Successive replacements in a nanobody against an FkbM domain-containing methyltransferase

The target was a methyltransferase FkbM domain-containing protein from Pseudomonadota, whose sequence may be one domain of the whole: MFAGNLKPTSREIEVMGIKRKIFGYESDRYFGEIENHIANNTGLITEICCLKSPHVFLDIGANIGGTSLLAAASGAKIIAVEASPRNAELFRHTMKENNIEAELFQCAAGSGPSEVRFSETDFAAGSHVGREGEIAVQVRSIDSIVEDLDLHAVDLVKIDVEGYEAEVLRGAQRTLDHFKPVVVMEFNAYAIAMHTDESPRILADMVLDLAGEFEVDARGGMKVHNRETLESFMYQHMIHGCVNDLIWRPKN
The starting binder was a nanobody, numbered, like the target, sequentially along its chain: DVQLVESGGGLVQPGGSLRLSCAYSGSNVIILSIDWYRQAPGKERELVAGIPLAGPRAADSTNYADSVKGRFTISRDSAKNTVYLQMNSLKPEDTAVYYCNARVVGGLKLLDYWGQGTQVTVSS

Backbone model:
Amino acid sequence: MFAGNLKPTSREIEVMGIKRKIFGYESDRYFGEIENHIANNTGLITEICCLKSPHVFLDIGANIGGTSLLAAASGAKIIAVEASPRNAELFRHTMKENNIEAELFQCAAGSGPSEVRFSETDFAAGSHVGREGEIAVQVRSIDSIVEDLDLHAVDLVKIDVEGYEAEVLRGAQRTLDHFKPVVVMEFNAYAIAMHTDESPRILADMVLDLAGEFEVDARGGMKVHNRETLESFMYQHMIHGCVNDLIWRPKN
Amino acid sequence: DVQLVESGGGLVQPGGSLRLSCAYSGSNVIILSIDWYRQAPGKERELVAGIPLAGPRAADSTNYADSVKGRFTISRDSAKNTVYLQMNSLKPEDTAVYYCNARVVGGLKLLDYWGQGTQVTVSS
Repeated sequence: MFAGNLKPTSREIEVMGIKRKIFGYESDRYFGEIENHIANNTGLITEICCLKSPHVFLDIGANIGGTSLLAAASGAKIIAVEASPRNAELFRHTMKENNIEAELFQCAAGSGPSEVRFSETDFAAGSHVGREGEIAVQVRSIDSIVEDLDLHAVDLVKIDVEGYEAEVLRGAQRTLDHFKPVVVMEFNAYAIAMHTDESPRILADMVLDLAGEFEVDARGGMKVHNRETLESFMYQHMIHGCVNDLIWRPKN
Repeated sequence: DVQLVESGGGLVQPGGSLRLSCAYSGSNVIILSIDWYRQAPGKERELVAGIPLAGPRAADSTNYADSVKGRFTISRDSAKNTVYLQMNSLKPEDTAVYYCNARVVGGLKLLDYWGQGTQVTVSS
């Protein structure tokens, strides 16, 4: 019939010692376990928890707002981009309920003004750009968003868009070059291969072109990789589940 | 569990130098930064200097309170798990208990661990 079977609800979570409400769908396992999903991303929460006023956080792939809630509780200004109309609505409710001012752009972050197909999945974090997508969403570059807001700082950028990361970077070149923020970016060879025509190797090369090196949160601590160790990283990535968060900073 | 042990405090004449040490340890934790604080009699505890050890590249590099800039230097020896505060050109107003603080990520929040403090007295 129609989509009236989804019923949003709220849960209480604790971020930076403060209790906050987060909105999601009762049937969504991501929402039901959201504290664990965020906390398991040790590299990202490390960077977010050390933000303070007047730091600016760009949350690209903001989902239902969990990482933005944490960043706001740390004192950062929030600029969020979320392509899923469903997730964007939940994000707005979450920010409003907690009296958090956040700028939300309901679009996909990519290389230019355009339109793409997009899939909204039952697991909120699985929503992605893809030719099989049931809806159309607008694409905007990070550079255009930064210019529209006349931002004077960008301190941390999270990029987690389930395979569309290379397009995000192509649209962020001026922002990255000018502000040289810390970037925490999901590197997910499986999502890239499943949802795009992009090569995971090309994405890694783009990061190395911008930063010369990156860190990953590996078993036994943080590891640094560069062009000399890239093949070793790719091998370890592939045999250990095809998902890592890369932490890097554009070089001067 | 994080443990911090300060040492190196003592009595020194104005213009003198001291080096404070903060030995840190902890199993299966990530210590983000080690900061030195001080508390003079009748005053509130204040930040003196901080040094990042891991993680938060969006936050700060080494930093110093304005009152100690140019006189104090914070440094680390990762092989010895120790952070140092080299204090030069000491003044009577530097007299305080100096505390080592470790900032650690725990769950979705920051946790602070404190050492017991070491007394620095600058007097003729």
Every structure and every outcome described here was computed, and none was measured at the bench.

The first round made two replacements in the starting design, R57H in the second CDR loop and V105Y in the third. The model gave no dependable placement for the starting binder, so what Arg57 and Val105 touched was unknown. Benchmarked against the starting design, the R57H and V105Y variant was predicted to rank lower for binding, and the start remained the incumbent. His57 and Tyr105 had no trustworthy placement either, so no contact could explain the result.

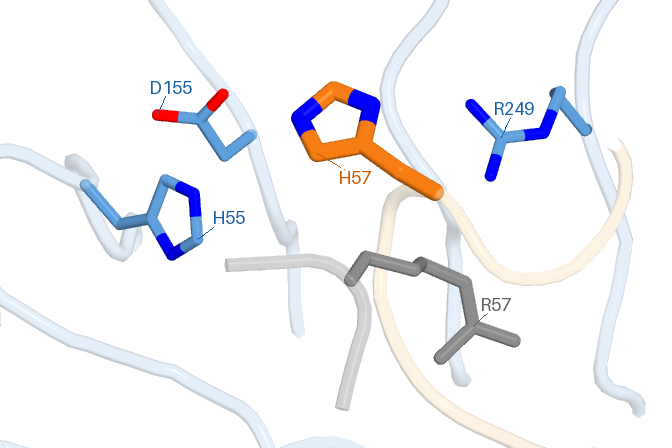
Close-up of R57H, with the old binder laid onto the new pose: old side chain gray, new one orange, and target residues His55, Asp155 and Arg249 blue. Here and below, any dashes link polar atoms that lie close in one sampled model; the discussion ignores those that don't recur across predictions.

The second round combined L32E in the first CDR loop, R57Y in the second and L108P in the third. The contacts of the original Leu32, Arg57 and Leu108 were still unresolved. The effect of the three together on binding was predicted to be negative, and the incumbent stood. The new side chains could not be placed with confidence. L32E put a negative charge where a greasy side chain had been, and proline restricts the backbone; either may have contributed, but the round could not separate them.

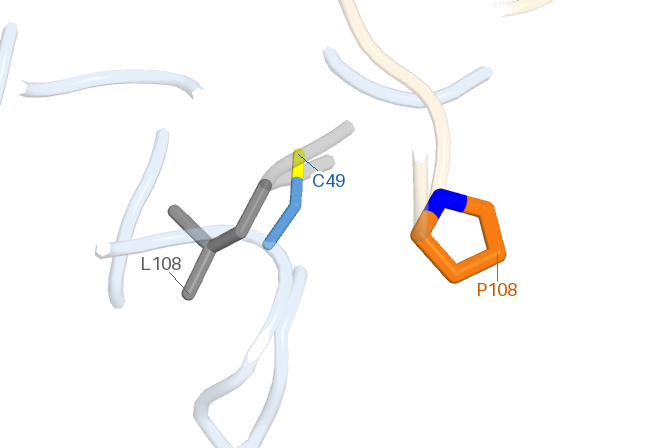
Close-up of L108P, with the old binder laid onto the new pose and the target's Cys49 drawn.

The third round tried G55F, R57Y and L108F, again at positions whose contacts in the incumbent were unknown. Scored together, they drew a verdict of predicted loss, and none was kept. Phe55, Tyr57 and Phe108 were all larger aromatic side chains than a glycine, or differently shaped from the arginine and leucine they replaced. Crowding was a possible reason, though without a reliable pose it remained a guess.

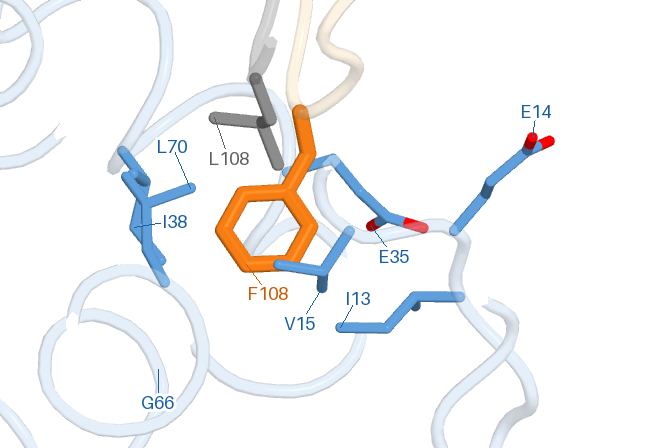
Close-up of L108F, with target residues Ile13, Glu14, Val15, Glu35, Ile38, Gly66 and Leu70 drawn.

The fourth round trimmed two side chains, P56A in the second CDR loop and L108A in the third, with the old contacts of Pro56 and Leu108 still unresolved. What the pair did, according to the prediction, was leave binding about as it was, and the incumbent was retained. Ala56 and Ala108 had no dependable placement, so the result said little about what either position did at the interface.

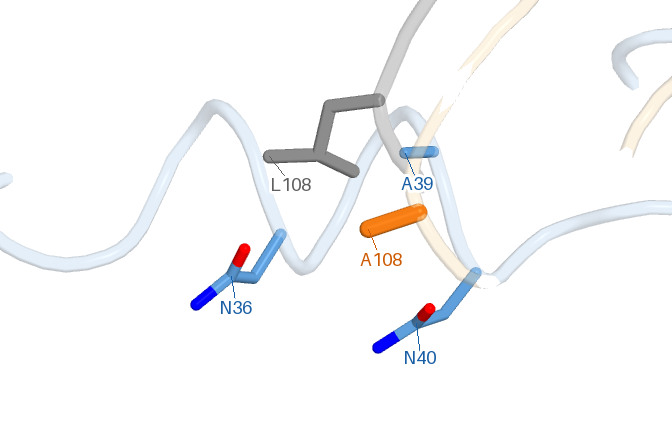
Close-up of L108A, with the old binder laid onto the new pose and target residues Asn36, Ala39 and Asn40 drawn.

The fifth round replaced two neighbors in the second CDR loop, R57I and A58G. Neither Arg57 nor Ala58 had a known contact. With both taken on, the binder's engagement with the target was predicted to be enhanced, and both were carried forward in a new incumbent. A confident pose now appeared. Ile57 packed against the target's Cys50, Leu51, Leu156 and Val182, and its backbone hydrogen-bonded to Glu47, while Gly58 made only a marginal contact with Cys50. The likely reason was that an uncharged, greasy side chain suited this largely nonpolar patch better than arginine, although the share due to A58G was not isolated.

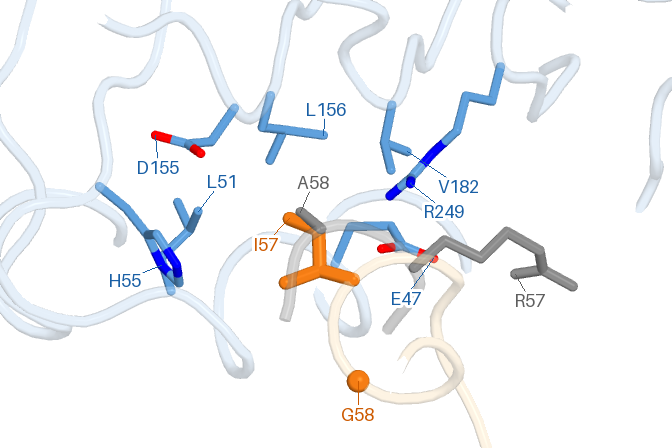
Close-up of R57I and A58G, with target residues Glu47, Leu51, His55, Asp155, Leu156, Val182 and Arg249 drawn.

The sixth round tested I57A with L110T in the third CDR loop. Ile57 made the contacts just described, and Leu110 packed on the target's Met16. Benchmarked against the incumbent, the I57A and L110T variant was predicted to rank about equally for binding, and the incumbent was kept. Ala57 only grazed Val182 and Arg249, and the neighboring Pro56 lost its packing on Glu47 and Val182. Thr110 kept Met16 and added Cys49. The contacts did not explain why so much lost packing cost so little.

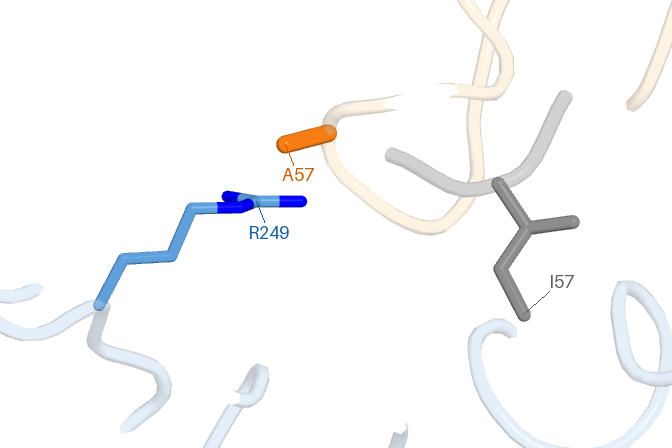
Close-up of I57A, with the old binder laid onto the new pose and the target's Arg249 drawn.

The seventh round paired L32F with I57T. Leu32 packed on the target's Cys49 and Cys50, and Ile57 held its patch around Leu51, Leu156 and Val182. The effect on binding was predicted to be strongly negative, and neither replacement was kept. The confident pose disappeared, leaving no new contacts to read. Phenylalanine is bulkier than leucine, and threonine more polar than isoleucine; either difference may have mattered.

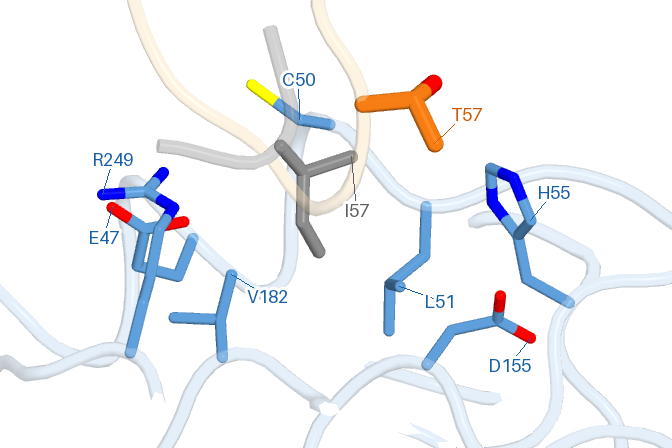
Close-up of I57T, with target residues Glu47, Cys50, Leu51, His55, Asp155, Val182 and Arg249 drawn.

The eighth round brought L32I and P56R. Leu32 packed on Cys49 and Cys50, and Pro56 on Glu47 and Val182. Scored together, the two replacements earned a verdict of large predicted gain, and both entered the new incumbent. Ile32 kept both cysteines and added Thr46. Arg56 packed on Val182 and Glu215, formed a salt bridge with Glu215, and hydrogen-bonded to Glu47 through its backbone. The positive charge facing an acidic residue was the likelier source of the gain, though the round did not isolate it from L32I.

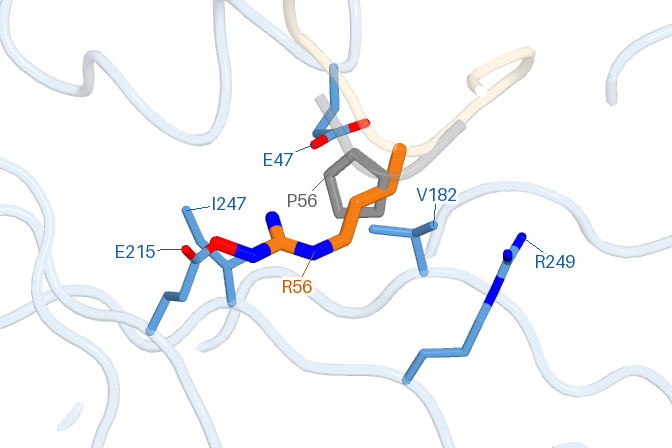
Close-up of P56R, with target residues Glu47, Val182, Glu215, Ile247 and Arg249 drawn.

The ninth round made I57N and L108T. Ile57 still packed on Glu47, Cys50, Leu51, Leu156 and Val182. Leu108 packed on the target's Val15, Glu35, Ile38 and Ala39, with a backbone-to-backbone hydrogen bond to Met16. What the pair did, by prediction, was greatly reduce binding, and the incumbent stayed. No dependable pose survived. Both replacements put polar side chains where greasy ones had been packed, which probably weakened the fit, but their shares could not be told apart.

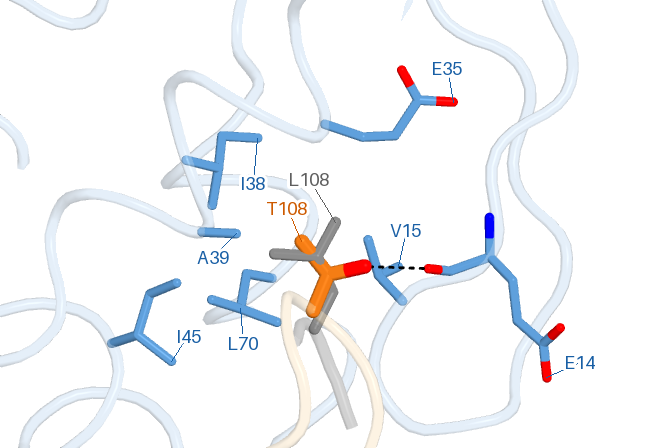
Close-up of L108T, with target residues Glu14, Val15, Glu35, Ile38, Ala39, Ile45 and Leu70 drawn.

The tenth round combined I32L, which restored the original leucine, with L53V in the second CDR loop and G106R in the third. Ile32 packed on Thr46, Cys49 and Cys50; Leu53 and Gly106 had no steady contact with the target. With all three in place, the binder's engagement with the target was predicted to be enhanced, and all three were carried forward. Leu32 now packed on Cys49 alone, and Val53 and Arg106 still had no steady contact. Elsewhere, Ile30 gained packing on Ile45, Arg56 on Glu47 and Ile57 on His55, while Ile57 lost its packing on Glu47 and Cys50 and its backbone hydrogen bond to Glu47. These mixed changes did not identify which replacement helped.

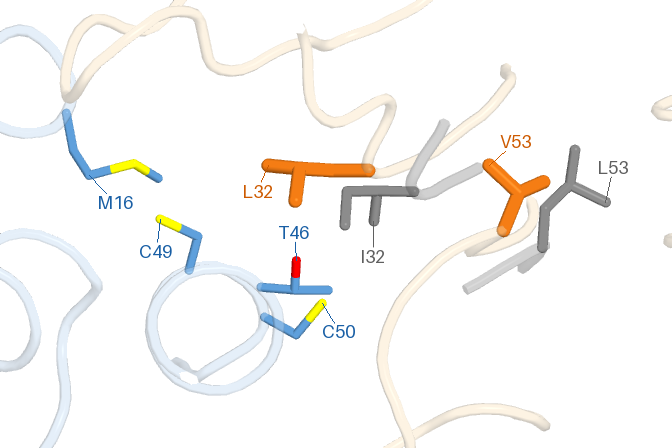
Close-up of I32L and L53V, with target residues Met16, Thr46, Cys49 and Cys50 drawn.

The eleventh round tested I30W in the first CDR loop and G107I in the third. Ile30 packed on the target's Thr42, Ile45 and Thr46, and Gly107 lay lightly against Ala39 and Ile45. Benchmarked against the incumbent, the variant was predicted to rank far lower for binding, and it was set aside. Neither new side chain had a reliable placement. Both were much larger than what they replaced, so crowding was a plausible cause.

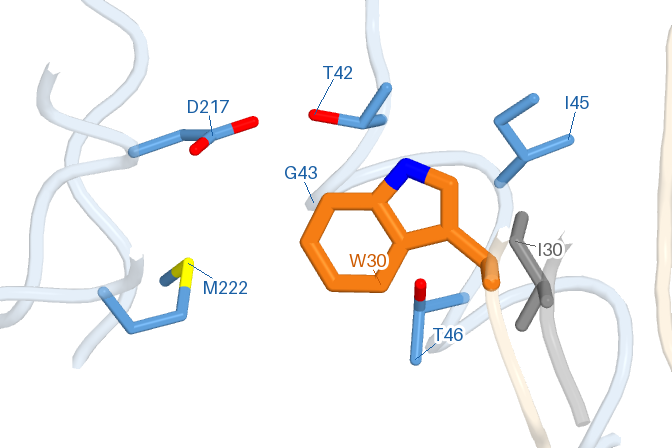
Close-up of I30W, with target residues Thr42, Gly43, Ile45, Thr46, Asp217 and Met222 drawn.

The twelfth round made I30L, G55V and V105I. Ile30 packed on Thr42, Ile45 and Thr46; Gly55 lightly met Thr46, Glu47 and Cys50; Val105 packed on Met16 and Cys49. The effect on binding was predicted to be strongly negative, and the incumbent was unchanged. Leu30 kept only Thr46, Ile105 kept only Cys49, and Val55 packed on Cys50. The lost packing at positions 30 and 105 may have contributed, even though the new side chains were also greasy.

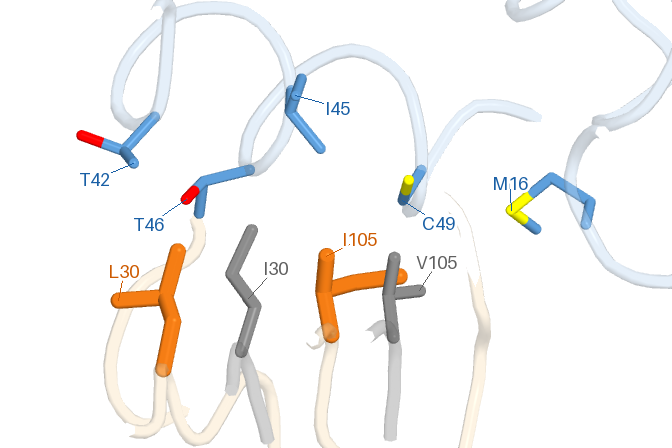
Close-up of I30L and V105I, with target residues Met16, Thr42, Ile45, Thr46 and Cys49 drawn.

The thirteenth round in effect moved an arginine by one position, with G55R and R56A. Gly55 made light contacts with Thr46, Glu47 and Cys50. Arg56 formed salt bridges with Glu47 and Glu215, packed on Glu47, Val182 and Ile247, and hydrogen-bonded to Glu47 through its backbone. Scored together, the replacements drew a verdict of large predicted loss, and neither was kept. Arg55 did form a salt bridge with Glu215, but it sat close to the target's Arg249, a like charge, and Ala56 packed only on Cys50. Other contacts appeared, including a salt bridge from the binder's Lys109 to Glu14. The likely cost was losing Arg56's charged contacts while bringing two positive charges together.

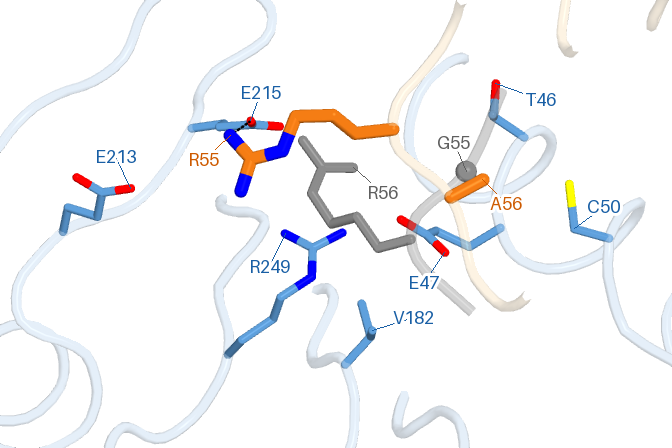
Close-up of R56A and G55R, with target residues Thr46, Glu47, Cys50, Val182, Glu213, Glu215 and Arg249 drawn.

The fourteenth round paired L32F with I57G. Leu32 packed on Cys49, and Ile57 on Leu51, His55, Asp155, Leu156 and Val182. What the pair did, by prediction, was greatly reduce binding, and the incumbent held. The confident pose was lost again. Glycine has no side chain with which to fill the patch at position 57, a probable contributor, but L32F was present too.

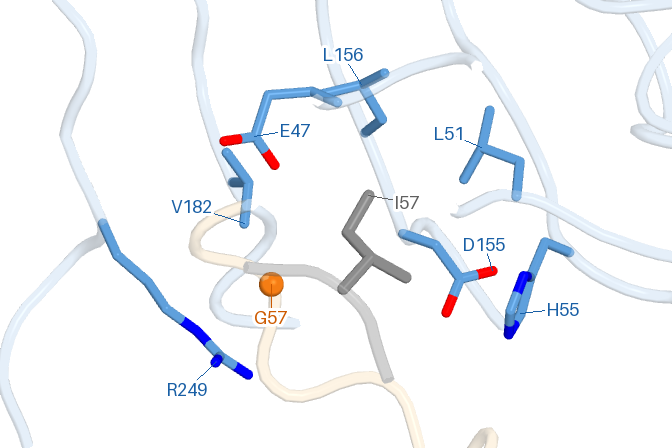
Close-up of I57G, with target residues Glu47, Leu51, His55, Asp155, Leu156, Val182 and Arg249 drawn.

The fifteenth round made L32V and I57W, starting from the same contacts at Leu32 and Ile57. With both taken on, the binder's engagement with the target was predicted to be severely impaired, and neither was kept. Val32 still packed on Cys49. Trp57 packed on Cys50, Leu51 and Asp155, and its side chain hydrogen-bonded to Glu47, including that residue's backbone, but it lost His55, Leu156 and Val182. Arg56 gave up its salt bridge and packing with Glu47 and gained a salt bridge with Glu213. The bulk of tryptophan probably disturbed this neighboring contact.

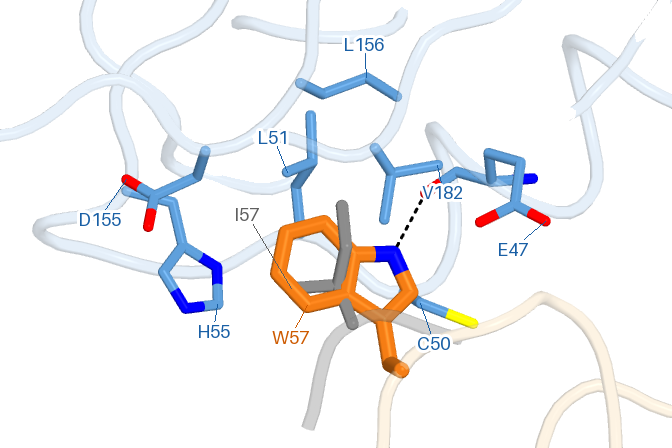
Close-up of I57W, with target residues Glu47, Cys50, Leu51, His55, Asp155, Leu156 and Val182 drawn.

The overall best was therefore the tenth-round design, predicted to bind far better than the start. It carried L53V, P56R, R57I, A58G and G106R, with leucine back at position 32: DVQLVESGGGLVQPGGSLRLSCAYSGSNVIILSIDWYRQAPGKERELVAGIPVAGRIGADSTNYADSVKGRFTISRDSAKNTVYLQMNSLKPEDTAVYYCNARVVRGLKLLDYWGQGTQVTVSS

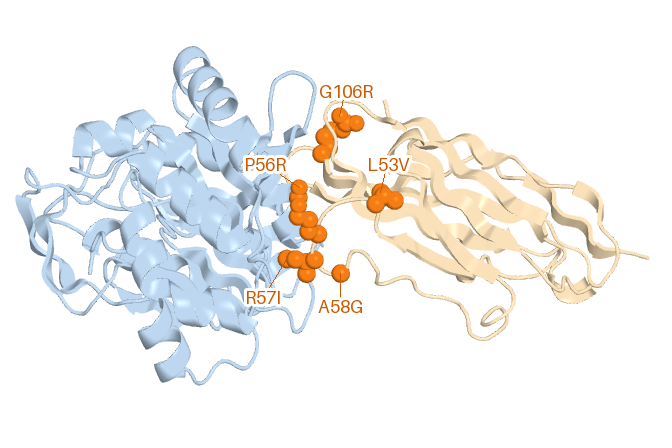
The whole final complex, with the target pale blue, the binder pale orange, and the side chains that differ from the start shown as orange spheres.

Taken together, the predictions favored a binder that set a greasy surface against the target's nonpolar patches and a positive charge against its acidic residues. At position 56, arginine suited Glu47 and Glu215, and moving the charge to position 55, near the target's Arg249, was best avoided. At position 57, a mid-sized greasy side chain such as isoleucine was favored. Alanine ranked about equally in an earlier background, whereas threonine, asparagine, glycine and tryptophan all appeared in much poorer designs, always beside another replacement. At position 32, leucine or isoleucine served against Cys49, while phenylalanine, valine and glutamate appeared only in designs that ranked lower. Ile30, against Thr42, Ile45 and Thr46, and Val105, against Met16 and Cys49, were best left alone, as no replacement tried there accompanied a gain. Leu108 was best kept greasy against Val15, Ile38 and Ala39, since proline, phenylalanine and threonine came with losses; alanine was neutral only in the starting design, where no pose could be trusted. Position 110 looked more tolerant, with leucine and threonine both meeting Met16. Bulk at positions 55 and 107 was also best avoided. Because every round changed at least two residues, these remain preferences of the predictions, not proven effects of single residues.